The starting design is a nanobody that rests its three binding loops (CDRs) against a largely helical face of its target, a pyrin domain-containing protein from Sauria.

Target sequence: MEKTVKDHLVYKIRELGQDELKEFKSKLNTFPVKEGYNRIPWGELEKADVLDVVRKLIGYYKEDYAVEVTVKLLTDINKRDLAERLLKETGTALQRESGSSIVSPKQPIHLGNTS

Starting nanobody: EVQLVESGGGLVQPGGSLTLSCAASGFDFPLFEMAWYRQAPGKKRELVAGISIVGTTDYADSVKGRFTISRDNAKNSVYLQMNSLRAEDTAVYYCAAGEFGYTYDEAAADYWGQGTLVTVSS

Folding the sequences together gives this model.
């Protein structure tokens, strides 16, 4: 079976050594997230292992933004080759999940007609 | 040196279609967010569409459902498919690039192309 976005994040972050993971978590805690998202508190990252970190990334940022944040953080800790591999490897998985925002309107809701 | 080179502009009738291309060089394209802007005569330059490093798209309300932005990291290129063109789509179209954190704010873009003219006229 093809790897999920979660699998790709785990594999790439697992390549970090202990000091690199600590730096990654520190930068993740202070990451200037875009509007609509919250930073991950240090208390949730301090003792987190790789699987915990990935779960937090996806839970806070969803798959698309989680990959963006991870790529930036890997680049910031001088892991550009790892960041580019992550981006290439998740490109297909994210495209499968990319949906058009062009959907039919919900069925009409009318006064007294609420289902 | 960084270059963004737009192409594909031209004259088209209302209801017609065009595909714009933007070829990038001189920077690490896969790590940049890409956008298309346009500037009609006498108007301010405005965002048309943006695409993140993971392919998440965002569109101006005026073009939703008609325009599609896409990127090809293997070719260092970003595209704008424009369908159902209208006279008000007449403008010079610009490709822009911003490193991560770029929220498609015009002032925050790191690089700009020189533009390609799209004219929609009967």
């Amino acid at each position: 079976m093809e790897k999920t976005v979660k699998d790709h994040l785990v594999y790439k972050i697992r390549e970090l050594g202990q000091d690199e993971l600590k730096e990654f978590k520190s930068k993740l805690n202070t990451f200037p997230v875009k509007e609509g998202y919250n930073r991950i508190p240090w208390g949730e990252l301090e003792k987190a292992d790789v699987l915990d970190v990935v779960r937090k990334l996806i839970g806070y940022y969803k798959e698309d933004y989680a990959v963006e944040v991870t790529v930036k953080l890997l680049t910031d800790i001088n892991k550009r080759d790892l960041a580019e591999r992550l981006l290439k490897e998740t490109g297909t998985a994210l495209q499968r999940e990319s949906g058009s925002s062009i959907v039919s309107p919900k069925q009409p809701i009318h006064l007294g007609n609420t289902s | 040196e960084v270059q963004l080179v737009e192409s594909g502009g031209g004259l088209v009738q209302p209801g017609g279609s065009l595909t714009l291309s933007c070829a990038a060089s001189g920077f690490d394209f896969p790590l940049f967010e890409m956008a298309w802007y346009r500037q009609a005569p006498g108007k301010k330059r405005e965002l048309v569409a943006g695409i993140s490093i993971v392919g998440t798209t965002d569109y101006a309300d005026s073009v939703k459902g008609r325009f599609t932005i896409s990127r090809d990291n293997a070719k260092n290129s970003v595209y704008l498919q424009m369908n159902s063109l209208r006279a008000e789509d007449t403008a010079v179209y610009y490709c822009a690039a911003g490193e991560f954190g770029y929220t498609y704010d015009e002032a925050a873009a790191d690089y700009w192309g020189q533009g390609t003219l799209v004219t929609v006229s009967s």

Numbering runs sequentially along each chain, not by an antibody scheme. In CDR2, Ser52 hydrogen-bonds to target Glu68, while Ile53 and Val54 cover a patch including target Val67, Val71, Leu87 and Leu94. CDR3's Phe100 lies against target Phe31 and Lys72. CDR1's Asp28 and Glu33 sit near like charges, target Glu84 and Glu68 respectively. All structures here, and all verdicts on binding, are computed rather than measured.

## Mutant 1

What should Asp28Tyr with Thr56Glu do to binding? The pair is expected to diminish it. Binder Thr56 grazes target Asp64, so a glutamate there may be repelled, but the mutant cannot be placed reliably enough to tell.

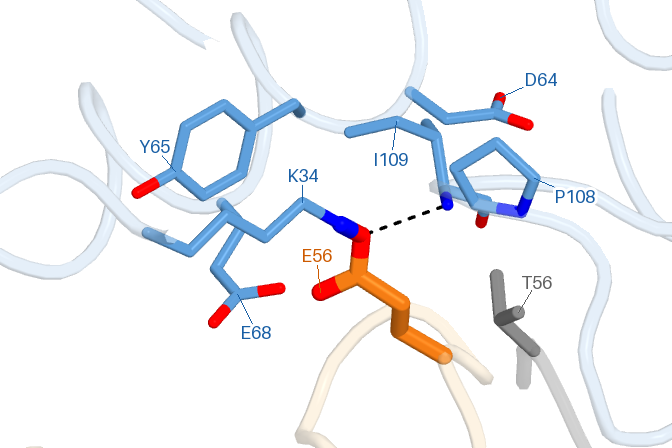
Thr56Glu near target Asp64 and Glu68, with the old side chain gray, the new one orange and target residues blue. These views use one predicted model apiece and draw its polar contacts as dashes; only those that persist from model to model count as bonds in the text.

## Mutant 2

What do Asp28Tyr and Val54Arg do to the strength of the complex? They are predicted to weaken it. No dependable placement emerges, though a long, charged arginine plausibly suits target Val67 and Leu94 less well than valine does.

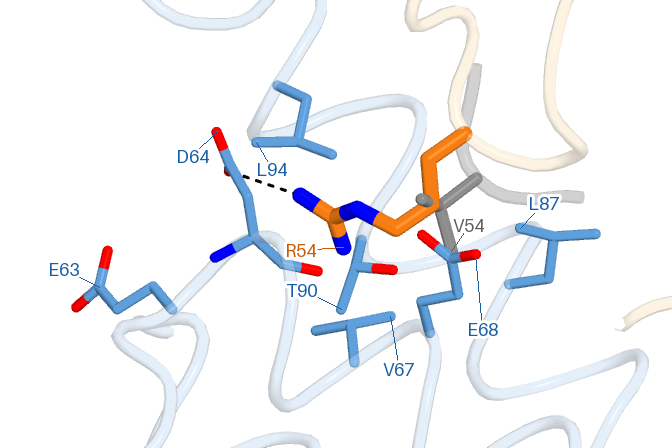
Val54Arg among target Asp64, Val67, Glu68 and Leu94.

## Mutant 3

Does Pro30Ile bind worse than the current lead, still the starting design? No, they are predicted to be comparable. Proline only brushes target Leu87, whereas isoleucine rests against Arg80, Glu84 and Leu87. In the shifted pose binder Ile53 loses target Leu87, perhaps offsetting the gain.

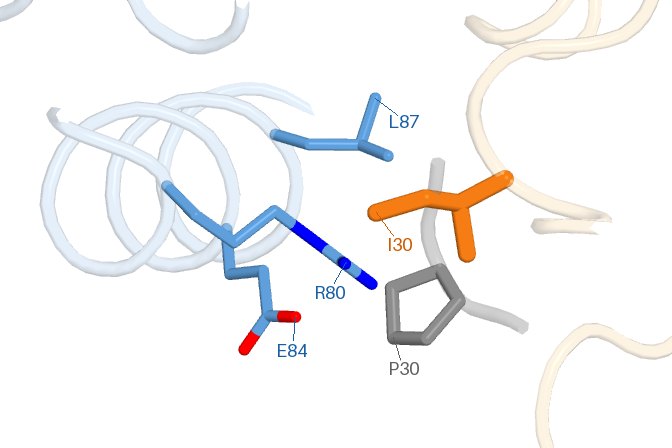
Pro30Ile beside target Arg80, Glu84 and Leu87.

## Mutant 4

Does Glu33Asp favor or disfavor binding? It favors binding in the prediction, and becomes the current lead. The shorter acid remains near target Glu68 but gains a salt bridge to Lys72, a likely source of the improvement. The nanobody also shifts, bringing its Leu31 against target Ala83.

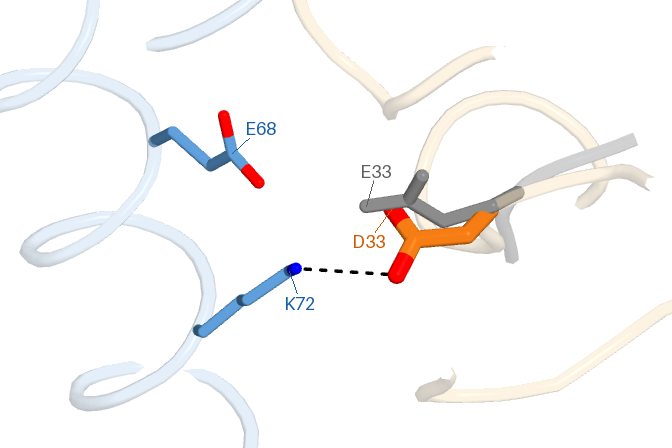
Glu33Asp with target Glu68 and Lys72.

## Mutant 5

What effect is expected from Ile53Leu with Gly101Trp? Greatly diminished binding. In the current lead, Ile53 fits against target Glu68, Val71 and Lys72, and binder Gly101 skims that lysine. Altered branching or added bulk could spoil the fit, but the mutant's placement is uncertain.

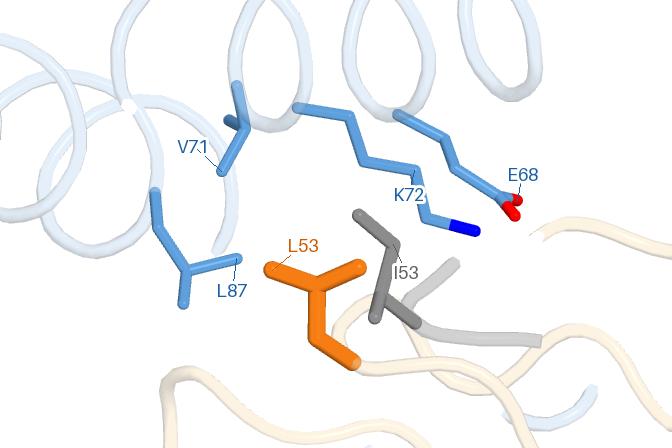
Ile53Leu among target Glu68, Val71, Lys72 and Leu87.

## Mutant 6

How do Asp28Phe and Leu31Val affect the complex? They weaken it in the model. Phenylalanine reaches target Thr75, Arg80 and Glu84, but valine gives up leucine's hold on target Arg80, Ala83 and Glu84. That loss may outweigh the ring's contacts.

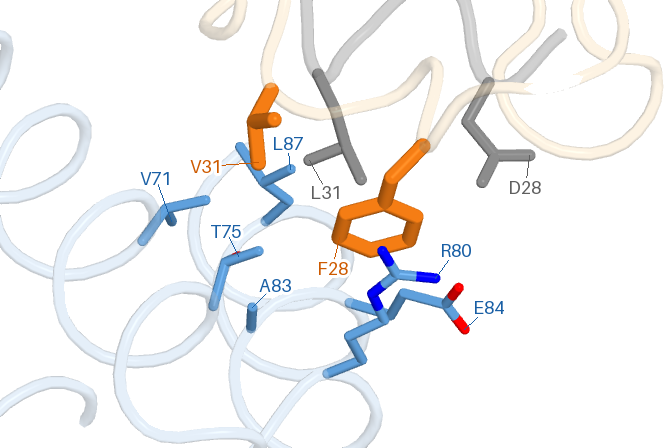
Leu31Val and Asp28Phe near target Thr75, Arg80, Ala83 and Glu84.

## Mutant 7

Is Asp28Arg with Pro30Ile worse than the current lead? No, it is predicted to bind far better, and both edits are kept. Arginine replaces a like-charge pairing with salt bridges to target Asp81 and Glu84, while isoleucine lies along target Glu84, Leu87 and Lys88. Pro30Ile alone makes little difference in the starting design, hinting that the charge reversal matters, though the edits may cooperate.

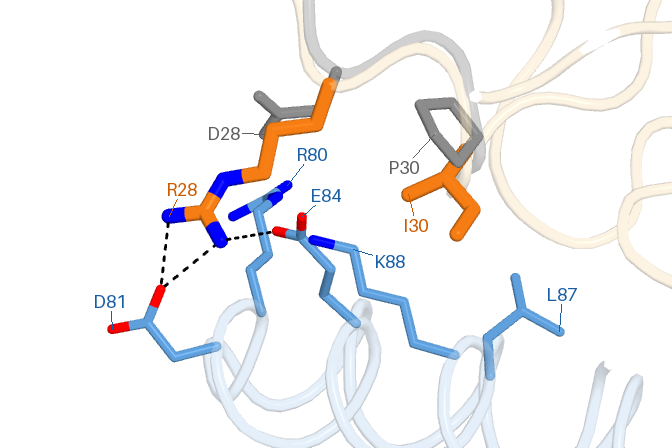
Asp28Arg and Pro30Ile with target Asp81, Glu84, Leu87 and Lys88.

## Mutant 8

Do Gly55Glu and Tyr102Leu favor binding? They are predicted to disfavor it strongly. Glutamate meets target Lys106, where glycine grazes Ser100 and Ser101, and neither residue at binder position 102 holds a steady contact. These contacts do not explain the loss.

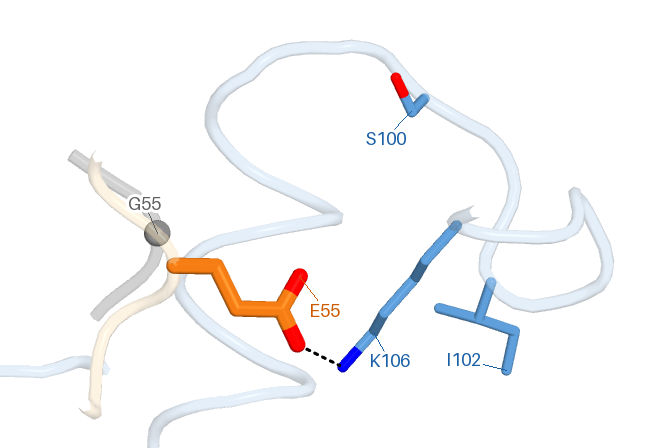
Gly55Glu near target Ser100, Ile102 and Lys106.

## Mutant 9

How should Ser52Lys with Phe100His change binding? A sharp drop is expected. In the current lead, serine bonds to target Glu68 and phenylalanine leans on target Thr75 and Asp76. Lysine may be too long despite its complementary charge, but there is no trustworthy pose to confirm this.

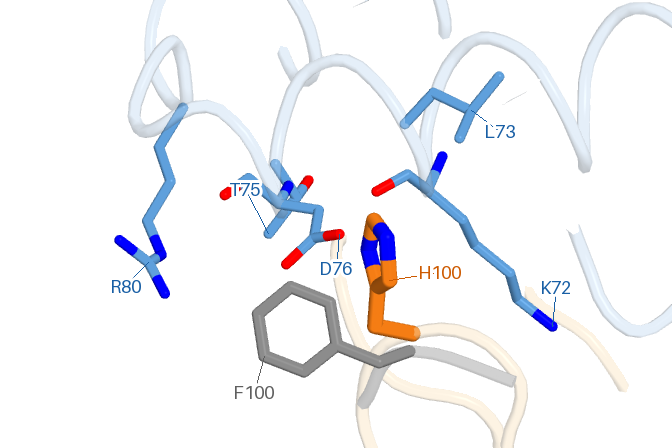
Phe100His, laid onto the earlier design's pose, near target Thr75 and Asp76.

## Mutant 10

What do Ser52Asn and Thr57Arg do to the complex? They greatly reduce its computed strength. Asparagine keeps the hydrogen bond to target Glu68, while arginine loses threonine's faint touch on target Ser101. The pose moves, but the contacts reveal no clear cause.

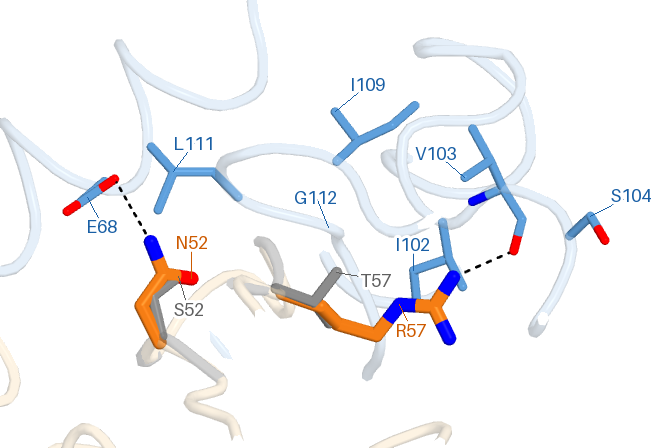
Thr57Arg and Ser52Asn near target Glu68, Ile102 and Val103, with the old binder laid onto the new pose.

## Mutant 11

Is Val54Thr a poorer binder than the current lead? Yes, by prediction. Threonine is similar in shape and hydrogen-bonds to target Glu68, but loses valine's contacts with target Val67 and Leu94. Nonpolar packing seems worth more here than an extra hydrogen bond.

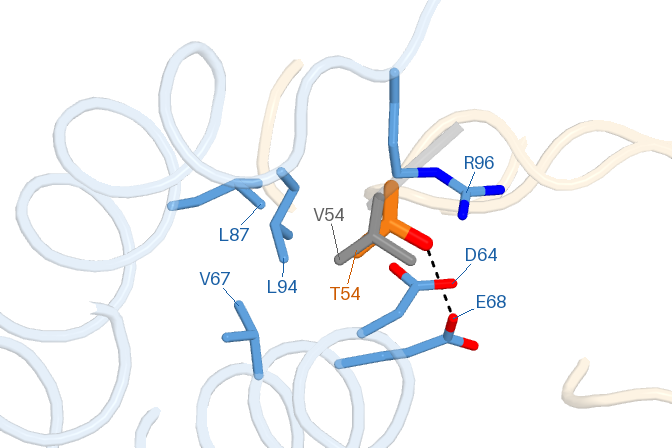
Val54Thr among target Val67, Glu68 and Leu94.

## Mutant 12

Does Ile30Trp help or hinder binding? It hinders modelled binding severely. Tryptophan keeps target Glu84 and Leu87 and trades Lys88 for Ala83, but binder Leu31 loses target Arg80, Ala83 and Glu84. The large ring apparently displaces its neighbor.

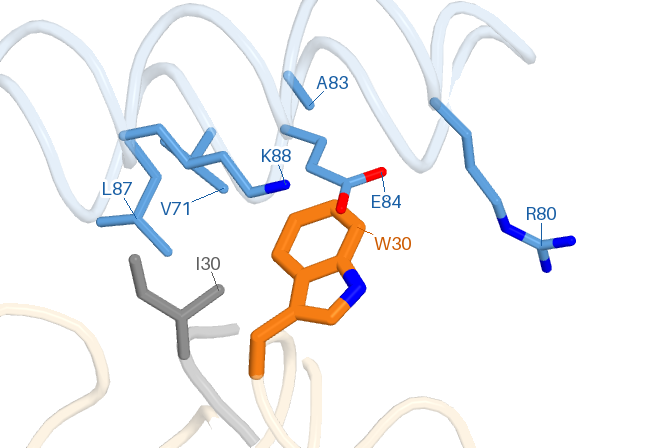
Ile30Trp beside target Ala83, Glu84, Leu87 and Lys88.

## Mutant 13

What is expected of Arg28Ser with Tyr102Val? Essentially no effect on binding, so the current lead stays. Serine exchanges the salt bridges for a hydrogen bond to target Glu84, and binder position 102 still lacks a steady partner. Binder Phe100 gains target Phe31 and Pro32, which may compensate.

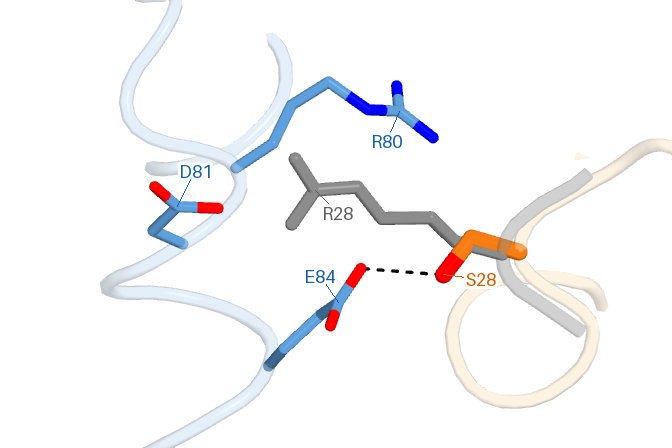
Arg28Ser with target Arg80, Asp81 and Glu84.

## Mutant 14

How do Phe100His and Gly101Ala alter the complex? They are predicted to strengthen it, and both enter the current lead. Histidine hydrogen-bonds to target Asp76, which phenylalanine merely leans on, and alanine's methyl group firms up contact with target Lys72. Binder Tyr102 also gains target Pro32. Either edit, or both, could be responsible.

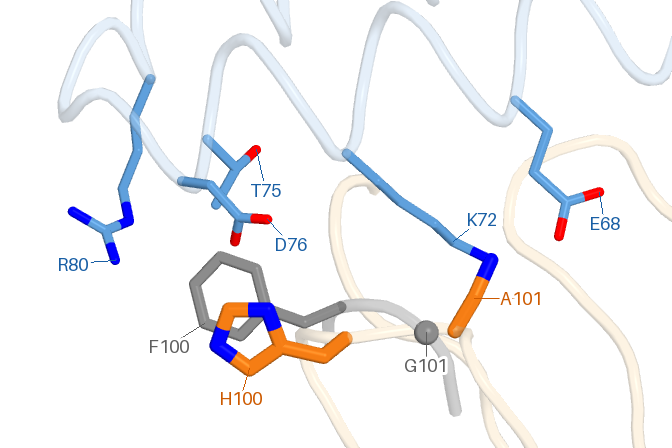
Phe100His and Gly101Ala near target Lys72, Thr75 and Asp76.

## Mutant 15

Does Ala101Thr bind less well than the current lead? No, their computed binding is comparable, and alanine stays. Threonine has only glancing contact with target Lys72, suggesting that alanine's closer fit is not essential.

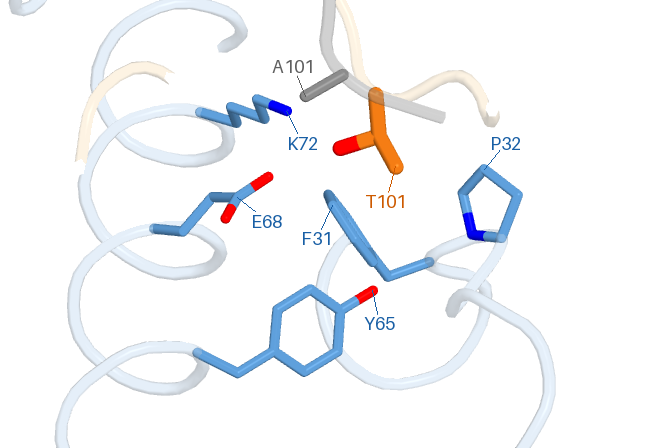
Ala101Thr near target Phe31, Pro32 and Lys72.

## Mutant 16

Do Leu31Glu and Ser52Arg favor or disfavor binding? They strongly disfavor it in the prediction, with no reliable pose. Glutamate may be repelled by target Glu84, against which leucine packs, and arginine may not fit where serine bonds to target Glu68.

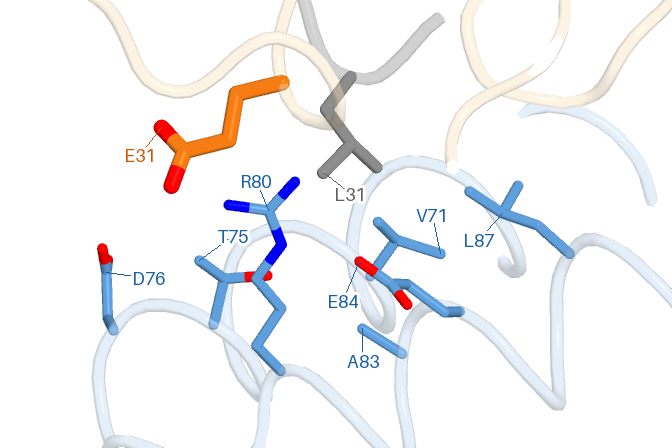
Leu31Glu beside target Arg80, Ala83 and Glu84.

## Mutant 17

What should Glu99Tyr do to binding? It is expected to diminish it. Tyrosine keeps contact with target Thr75 and adds Asp76, but forfeits the salt bridge to target Arg80, which probably counts for more.

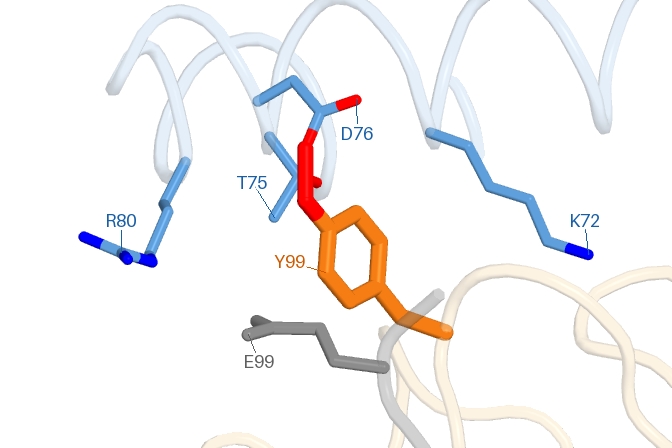
Glu99Tyr with target Thr75, Asp76 and Arg80.

## Mutant 18

What happens to the complex with Arg28Tyr and Ala101His? It is predicted to be much weaker. Tyrosine stays against target Arg80 but cannot form salt bridges to Asp81 and Glu84. Histidine replaces alanine's packing on target Lys72 with a backbone hydrogen bond. The lost charge pairs may contribute, though neither edit is isolated.

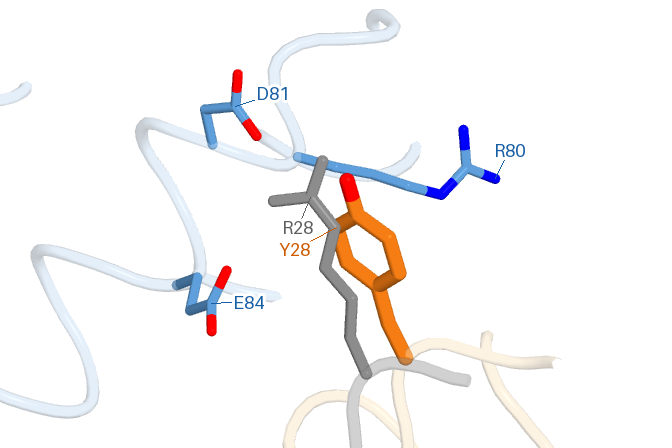
Arg28Tyr with target Arg80, Asp81 and Glu84.

## Mutant 19

Is Ile30Trp with Tyr102Phe worse than the current lead? Yes, its predicted binding is far worse, and its placement is uncertain. Phenylalanine removes the hydroxyl from a ring resting on target Phe31 and Pro32, but tryptophan is the likelier cause, given its effect alone.

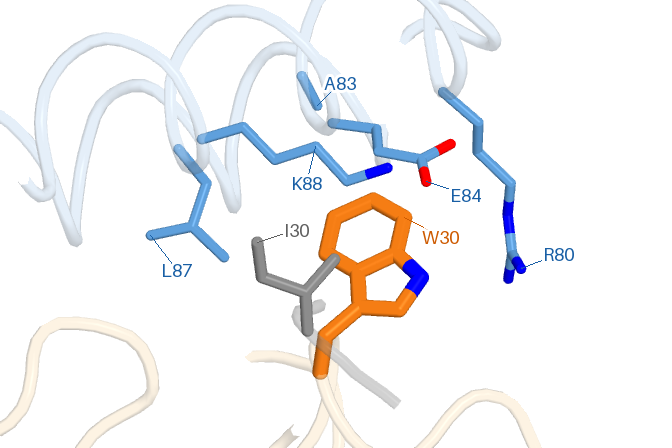
Ile30Trp near target Arg80, Glu84, Leu87 and Lys88.

## The final design

The best design is mutant 14, which carries Asp28Arg, Pro30Ile, Glu33Asp, Phe100His and Gly101Ala. It is predicted to bind far better than the start, with a confidently modelled interface.

Final sequence: EVQLVESGGGLVQPGGSLTLSCAASGFRFILFDMAWYRQAPGKKRELVAGISIVGTTDYADSVKGRFTISRDNAKNSVYLQMNSLRAEDTAVYYCAAGEHAYTYDEAAADYWGQGTLVTVSS

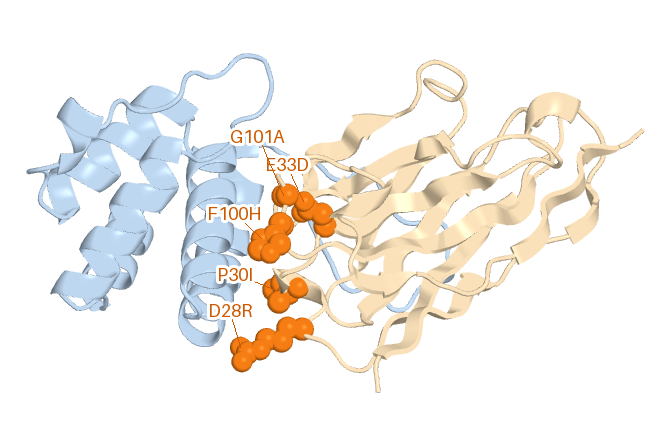
The final complex, with the target pale blue, the binder pale orange and side chains that differ from the start as orange spheres.

The predictions favor a binder that combines moderately sized nonpolar side chains with matched polar ones. Binder Ile30 and Leu31 cover the target from Arg80 to Lys88, binder Ile53 and Val54 cover target Val67, Val71, Leu87 and Leu94, and binder Tyr102 rests on target Phe31 and Pro32.

The favored polar partners are a short acid at 33 for target Lys72, serine at 52 for target Glu68, glutamate at 99 for target Arg80, and arginine at 28 for target Asp81 and Glu84, although serine appears tolerated there. Histidine at 100, facing target Asp76, does well alongside a small residue at 101.

The predictions argue against tryptophan at 30, a polar threonine at 54 and trading the acid at 99 for tyrosine. Less certainly, because the evidence comes from paired edits, they also discourage aromatics at 28, replacing Leu31 or Ile53, and bulkier side chains at 52 or large rings at 101.